# Reshaping a nanobody's interface with YtxJ

The target is the bacillithiol system redox-active protein YtxJ from an Acidobacteriaceae bacterium, possibly a single domain of it: MFRWGRTEAQNVPELTTVQDYEALLSRDLAIVFKHSPACVGSWLAHATVSQFLKSQPETAVYLVCVRRHRDLSRHIADHTGVQHASPQVLVFRKGQVVKTASHDQITPELLASVRESV

The starting nanobody is: QVQLQESGGGLVQAGDSLRLSCAASGRVFSFLLVGWFRQAPGKEREFVAASIRETIYADSVKGRFTISRNNAKNTVYLQMNSLKPEDTAVYYCVAASPTSLTPYSSGGYEFYWGQGTQVTVSS

Predicted complex (target, then binder):
């Protein structure tokens, strides 16, 4: 049985350009979340990512709207070699993808583990 | 099978309030997500609000819309205050539950949609 919260989830800031995506790759740790606003499953993943960001507010976590910014979403797939999915999380360390998860694999446990992978 | 039925839409003027209802029937109401999407003419369907473990709102409706639920009635509500012409759309209730038998969802979830209720906000 699930408990329904009444607290508002934290917004995930959005990436909109290739230049901003490339700047993000200079960070020691960055998380890119591909999101489709028209997909209910993507909003389930958004809730998980938002909860993580609320608990770890210093982590660089950014959202890409795959519908509004299709070229950026495609660029990320081409650059990383990670097949596009939505919802999808890509975890970068020093510009290299070290973890990915799609759909129901985007879990609180996966996100909590991002600081342990090094 | 779960059925969702929206009600409470209508024609109002800018600045007015409306309360949408979504009644669920069928299975016991234990969804991972209940929420609202809307679709204006000529636009793609867009997210409005959802109640999961936390409540999430689209930026365009934050502070104006409130999602809530009455578990005893298996009903989800969307309170819409300070309505604007931009809020004109068909509003759809949606619910998500874990699938056990069907590959209907890309994330191991089954999604249920209502038929929609029209909200029209005149300027």
């Amino acid at each position: 049985m699930f408990r329904w919260g009444r607290t508002e989830a934290q917004n995930v800031p959005e990436l909109t350009t290739v230049q901003d995506y490339e700047a993000l790759l200079s960070r020691d740790l960055a998380i890119v979340f591909k999101h489709s606003p028209a997909c209910v499953g993507s909003w389930l993943a958004h809730a998980t990512v938002s909860q993580f960001l609320k608990s770890q507010p210093e982590t660089a976590v950014y959202l890409v709207c795959v519908r509004r910014h299709r070229d950026l979403s495609r660029h990320i797939a081409d650059h990383t070699g990670v097949q596009h999915a939505s919802p999808q999380v890509l975890v970068f360390r020093k510009g290299q993808v070290v973890k990915t998860a799609s759909h129901d694999q985007i879990t609180p446990e996966l996100l909590a583990s991002v600081r342990e992978s090094v | 099978q779960v059925q969702l039925q929206e009600s409470g839409g209508g024609l109002v003027q800018a600045g007015d309030s409306l309360r949408l209802s979504c009644a669920a029937s069928g299975r016991v109401f234990s969804f991972l997500l209940v929420g609202w999407f809307r679709q204006a003419p000529g636009k793609e369907r867009e997210f409005v609000a959802a109640s999961i473990r936390e409540t999430i709102y689209a930026d365009s409706v934050k502070g104006r819309f409130t999602i809530s639920r009455n578990n005893a009635k298996n009903t989800v509500y969307l309170q819409m205050n300070s309505l604007k012409p931009e809020d004109t759309a068909v509003y759809y209730c949606v619910a998500a539950s874990p699938t056990s038998l069907t590959p209907y969802s890309s994330g191991g979830y089954e999604f249920y949609w209502g038929q929609g209720t029209q909200v029209t906000v005149s300027s």

Residues are numbered sequentially along each chain, not by an antibody scheme. All structures and binding effects here are model predictions, and none is an experimental finding.

The site centers on a helical surface of the target that includes V40, W43, L44 and A47. The binder's L33, F37, V94, F111 and W113 gather around target V40. Its CDR2 runs along the target's N-terminal loop, with backbone hydrogen bonds to T7 and A9. In CDR3, binder Y109 reaches target L44 and D104, while framework E44 forms a salt bridge with target R67.

Each round makes a pair of swaps in the binder and compares the result with the incumbent, the best design so far.

## CDR1 and CDR2 beside the helix

Round 1 tries I52P+R53D. Predicted outcome: a large loss of affinity. Binder I52 rests against target A47, while R53 has no lasting partner. The variant cannot be placed on the target with confidence, so its contacts are unknown. Proline restricts the backbone and removes an amide hydrogen, which may disturb CDR2, though the charge reversal next door could also matter.

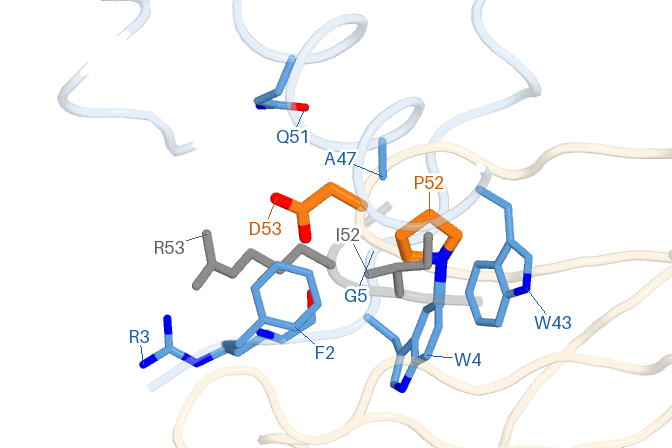
I52P+R53D near target R3, W4, W43 and A47, with old side chains in gray, new ones in orange and target residues in blue. In every panel, a dashed line is a polar contact in that particular model; the text follows the consensus of the predictions, so the two can differ.

With the incumbent as the baseline, L32F+E54Y lowers predicted affinity in round 2. Binder L32 only grazes target L44, and E54 lies against target A9. No reliable binding arrangement emerges for the variant. Both swaps bring in aromatic rings, which may be hard to accommodate at these positions.

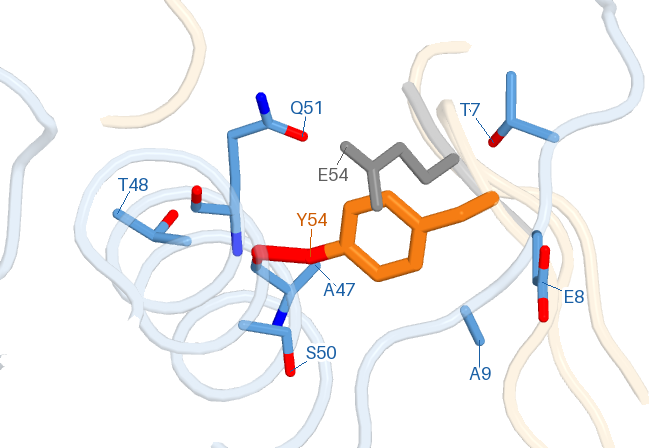
E54Y with target E8, A9, S50 and Q51.

In round 3, L33N+G107Q is a large loss for predicted binding. Binder L33 covers target V40 and L44, whereas G107 just brushes target H103 and D104. The variant's placement is uncertain. A plausible cost is the polar asparagine, which would face nonpolar side chains that offer it no hydrogen bonds.

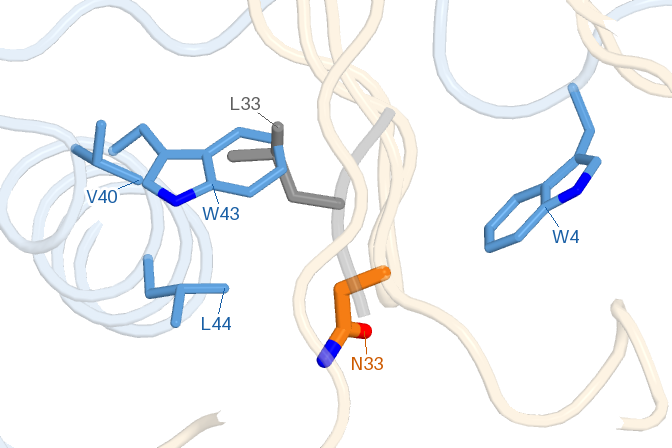
L33N with target W4, V40, W43 and L44.

## The V40 patch and its surroundings

Round 4 brings Y57R+V94I, and the predicted outcome is a large drop in affinity. Binder Y57 leans on target E8, and V94 meets target V40. Arginine beside a glutamate looks attractive on paper, but the model finds no dependable pose. Losing the ring or crowding the V40 patch with an extra carbon could each be responsible.

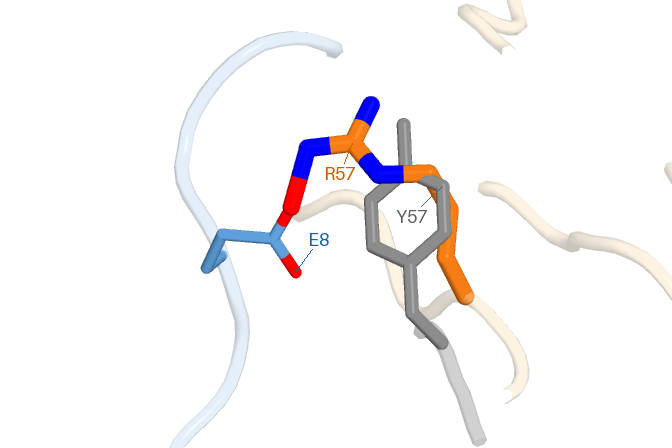
Y57R beside target E8.

Against the incumbent, round 5's V94F+Y109L sharply lowers predicted affinity. Binder V94 is among the residues enclosing target V40, and Y109 spans target L44 and D104. The new complex is too uncertain to read. Phenylalanine may overfill the first position, while leaucine's shorter reach may leave the second underfilled.

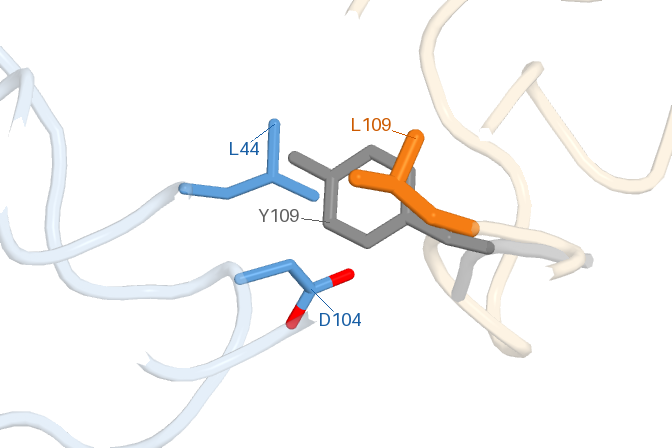
Y109L, laid onto the earlier design's pose, with target L44 and D104.

L33E+I52G, in round 6, is a loss for predicted binding, and again no trustworthy pose results. Both swaps remove hydrophobic contact with the helix. Glutamate would put a charge against target V40 and L44, and glycine leaves no side chain to meet target A47.

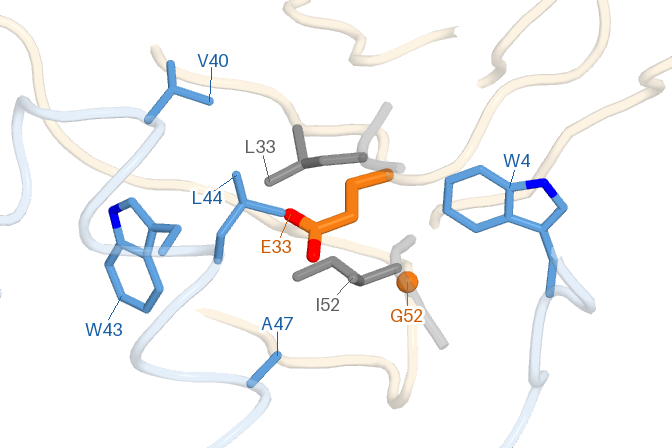
L33E+I52G, laid onto the earlier design's pose, with target V40, W43, L44 and A47.

Round 7 tests I52T+A96W. Predicted outcome: a loss of affinity. Threonine keeps the branching of binder I52 but offers target A47 less nonpolar surface. Binder A96 sits at the fringe of target V40 and L44, where tryptophan may not have room. With the variant's position unresolved, both explanations remain tentative.

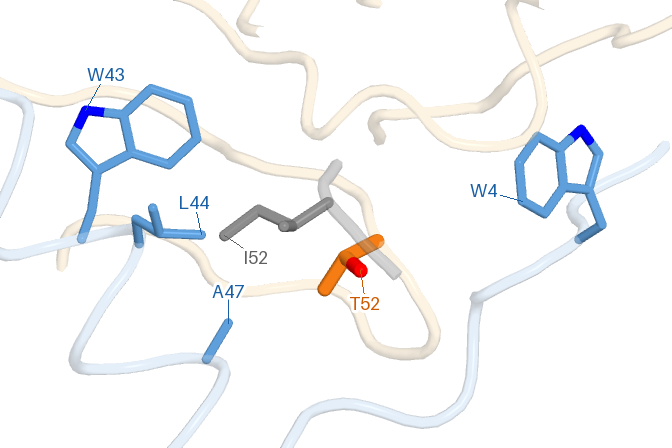
I52T with target W4, W43, L44 and A47.

Relative to the incumbent, R53E+V94I greatly lowers predicted affinity in round 8, leaving no clear docking arrangement. Binder R53 has no persistent target contact to lose, and isoleucine preserves the nonpolar character of V94 beside target V40, so the contacts do not explain the drop. An acid at 53 and isoleucine at 94 have each appeared in an earlier losing pair, but neither is tested alone. The starting design remains the incumbent.

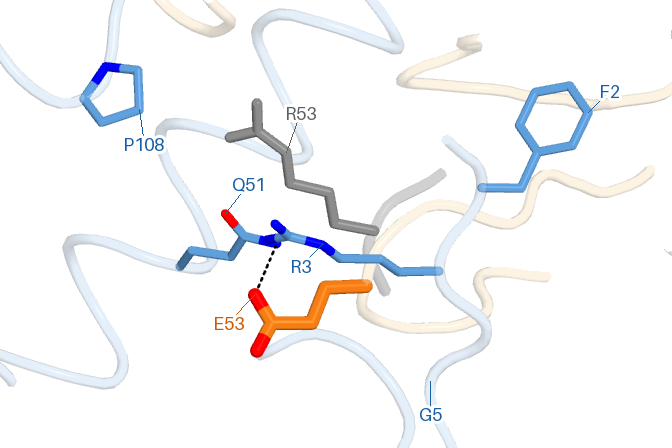
R53E with target F2, R3, G5 and Q51.

## The N-terminal loop and the H103 edge

In round 9, T55I+S106E is a gain for predicted binding. Binder T55 hydrogen-bonds to the backbone of target G5. Isoleucine trades that bond for nonpolar contact with G5 and keeps the backbone hydrogen bonds to target T7 and A9. Both residues are β-branched, which suits an extended chain and may help preserve that pairing.

Binder E106 comes into light contact with target H103, where serine had no regular partner. Binder R53 also gains contact with target F2, and E54 with target E8. The benefit cannot be assigned to one swap, and both carry forward in the new incumbent.

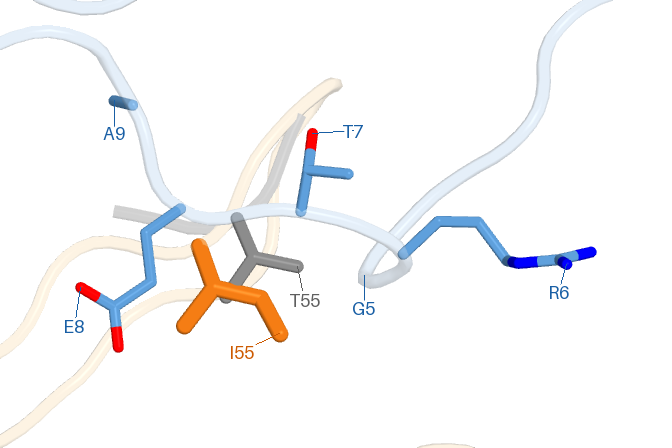
T55I along target G5, R6, T7, E8 and A9.

Round 10 introduces S30Y+G108V, with a predicted loss of affinity. Binder position 30 stays clear of the target as either serine or tyrosine. Valine at 108 presses against target D104, which glycine only skimmed, but a nonpolar group is a poor partner for a carboxylate. The contacts of binder R53 with target F2 and binder E54 with target E8 also disappear.

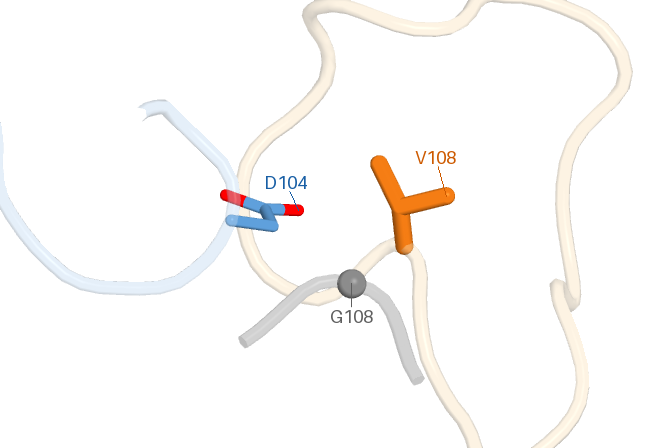
G108V beside target D104.

With the incumbent as the baseline, round 11's I56F+G107K raises predicted affinity. In the incumbent, binder I56 touches target A9, W43 and H46. Phenylalanine keeps these partners and extends to target A47 and S50, so its broad ring plausibly fills the space between loop and helix more completely.

Binder K107, like the glycine before it, makes only glancing contact with target H103 and D104. The ring is thus the more visible explanation, although lysine's charge near D104 could contribute. The contacts with target F2 and E8 that vanished in round 10 vanish here too, so they are not required for a predicted gain. Both swaps join the incumbent.

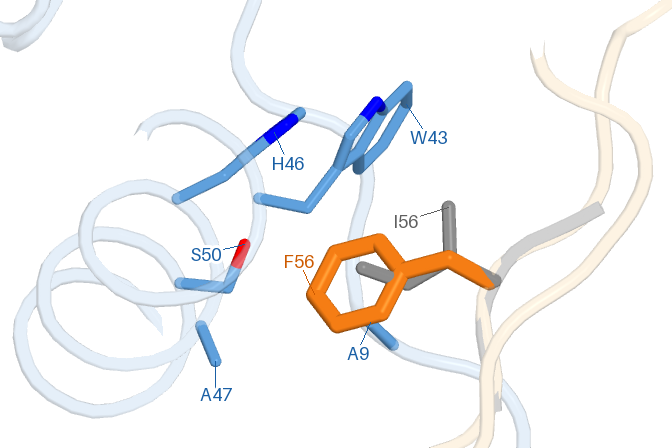
I56F among target A9, W43, H46, A47 and S50.

L32T+F56N is a large loss for predicted binding in round 12. Binder L32 has only marginal contact with target L44, but F56 bridges target A9 and the helix around W43. The variant has no convincing placement. Small, polar asparagine probably cannot replace the ring's surface, though the threonine may add to the cost.

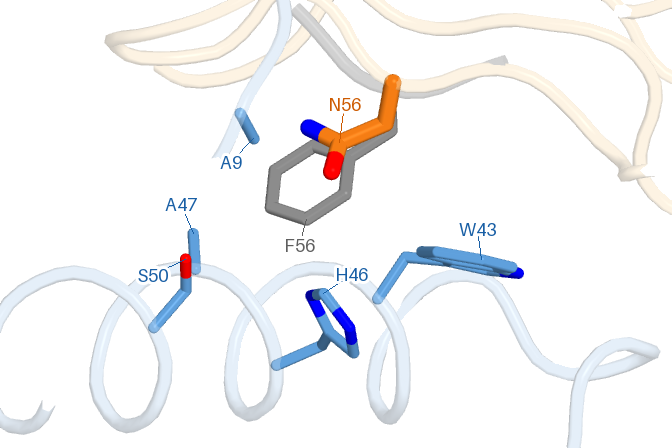
F56N among target A9, W43, H46, A47 and S50.

Round 13 tries I55E+F56V. Predicted outcome: a large loss of affinity. Binder I55 lies along target G5 and R6, and its backbone pairs with target T7 and A9. Glutamate holds none of these contacts, despite the nearby arginine. Valine at 56 retains only target W43.

The binder shifts, separating its E54 from target A9 and its R69 from target W4. Together, the swaps appear to loosen the grip of CDR2 on the loop.

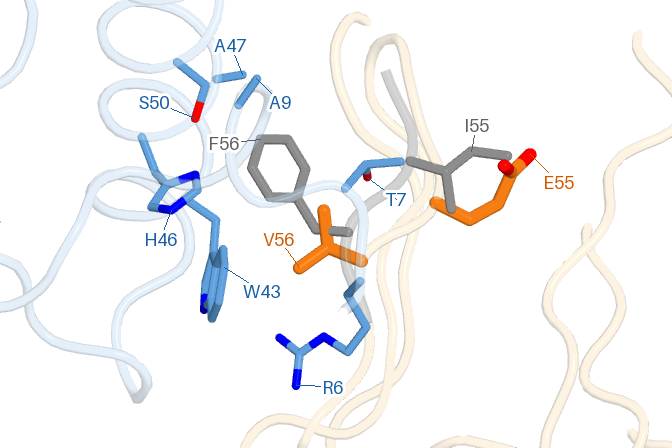
I55E+F56V with target R6, T7, A9, W43 and H46.

## CDR3 between V40 and D104

Compared with the incumbent, L32V+F111Y lowers predicted affinity in round 14. Binder V32 brushes target L44 much as leucine did. Binder F111 sits against target V40 and G41, whereas tyrosine meets V40 and L44. The added hydroxyl may push the ring away from G41, where the absence of a side chain allows a close approach.

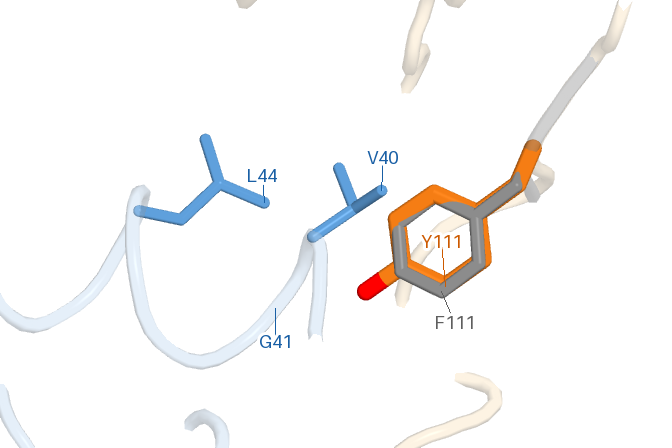
F111Y with target V40, G41 and L44.

In round 15, F29Y+Y109N is a large loss for predicted binding. Binder position 29 gives up its faint contact with target M1 and F2. Asparagine at 109 no longer holds target L44 or D104, probably because it is too short to stand in for the ring. A new hydrogen bond from binder E54 to target S50 does not make up the difference.

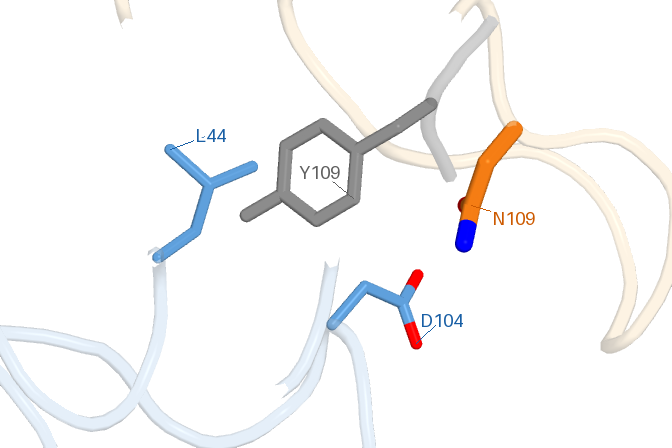
Y109N with target L44 and D104.

Round 16 makes F29L+G108S, and the prediction is a loss of affinity. Binder L29 lacks phenylalanine's light touch on target M1 and F2. Yet binder S108 moves against target D104 and gains a hydrogen bond involving backbone, while binder F111 adds target L44. These contacts do not readily explain the loss. Since valine at 108 also belongs to a losing pair, CDR3 may benefit from glycine's backbone freedom.

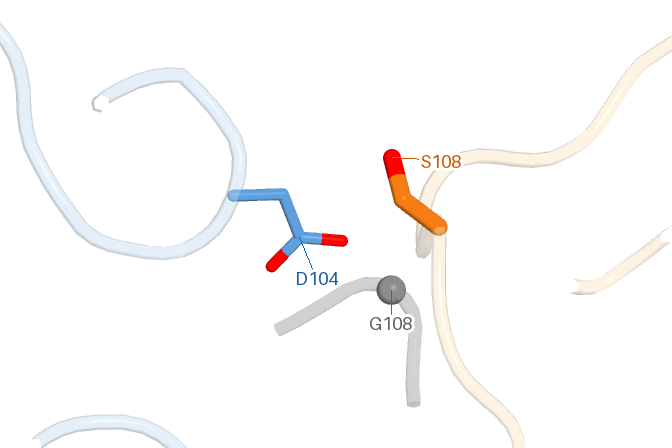
G108S beside target D104.

Set against the incumbent, round 17's Y57D+Y109F strongly lowers predicted affinity, and the binder's position becomes uncertain. Aspartate replaces the ring of binder Y57 with a negative charge beside target E8, where repulsion is likely. Binder F109 keeps a ring for target L44 but lacks the hydroxyl. This pair cannot show whether that smaller change would be tolerated alone.

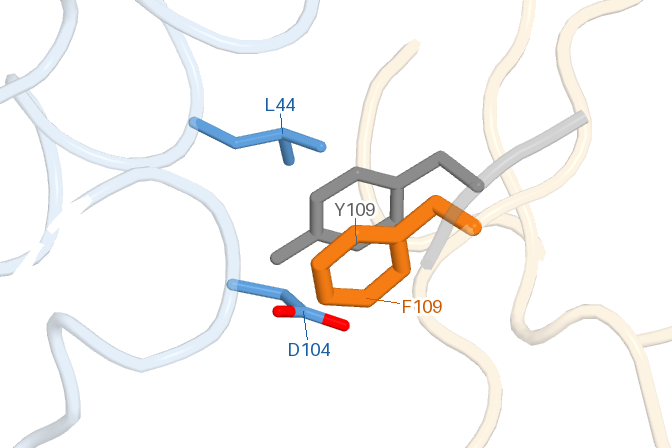
Y109F with target L44 and D104.

Y109K+F111R, in round 18, is a large loss for predicted binding. Binder K109 forms no salt bridge with target D104 and also loses target L44. Binder R111 still touches target V40 but leaves G41. The binder moves, and its I52 parts from target W43. Flexible, charged side chains seem poor substitutes for rings on this largely nonpolar surface.

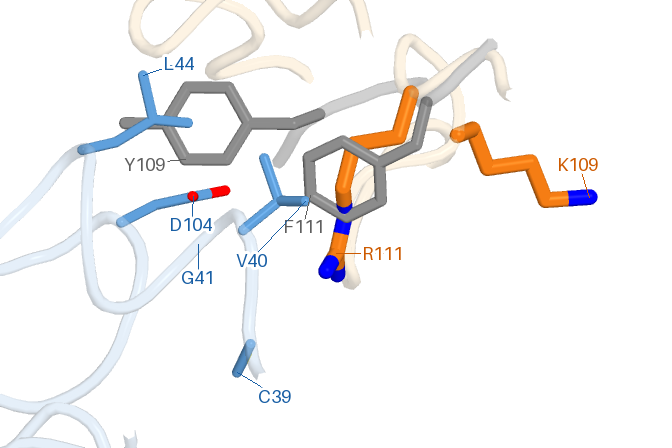
Y109K+F111R with target V40, G41, L44 and D104.

## The resulting complex

The best design overall is the round 11 incumbent, carrying T55I+I56F+S106E+G107K: QVQLQESGGGLVQAGDSLRLSCAASGRVFSFLLVGWFRQAPGKEREFVAASIREIFYADSVKGRFTISRNNAKNTVYLQMNSLKPEDTAVYYCVAASPTSLTPYSEKGYEFYWGQGTQVTVSS

Its predicted binding is far better than that of the starting nanobody, although confidence in the modelled interface is only moderate. In this complex, binder S51 and I52 hydrogen-bond to the backbone of target G5, and binder E106 hydrogen-bonds to target H103. Binder E54 forms a salt bridge with target K54, while binder R53 sits close to the like charge of target R3.

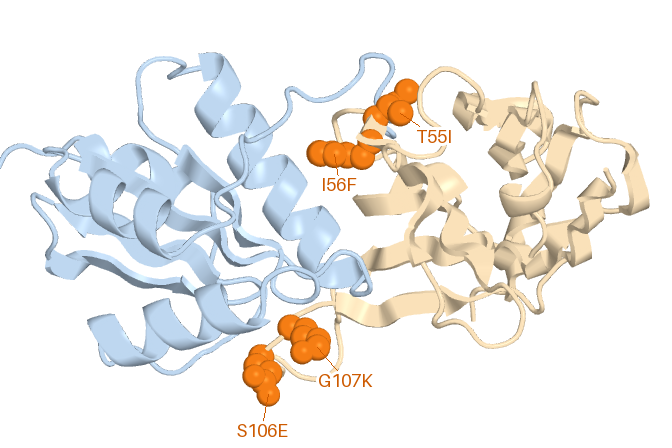
The whole final complex, with the target in pale blue, the binder in pale orange and the side chains that differ from the start as orange spheres.

## What this target wants from a binder

The predictions favor nonpolar cover for the target's helical surface. That means leucine at binder 33 and isoleucine at 52, a compact valine at 94, and the rings of F37, F47, F111 and W113 around target V40 and W43. Tyrosine is preferred at binder 109, across target L44 and D104.

Along the N-terminal loop, they favor intact backbone pairing, with isoleucine at binder 55, phenylalanine at 56 between loop and helix, and tyrosine at 57 against target E8. Charged residues fit at the rim, where the best design has E44, E54, E106 and K107, and glycine remains the preferred choice at binder 108.

The predictions discourage polar or charged replacements for the hydrophobic and aromatic contacts, extra bulk at binder 94 or 96, and acids at 53. They also give no support to trading a ring for a charge just because an opposite charge lies nearby. Since every swap comes with a partner, these single-position preferences remain inferences.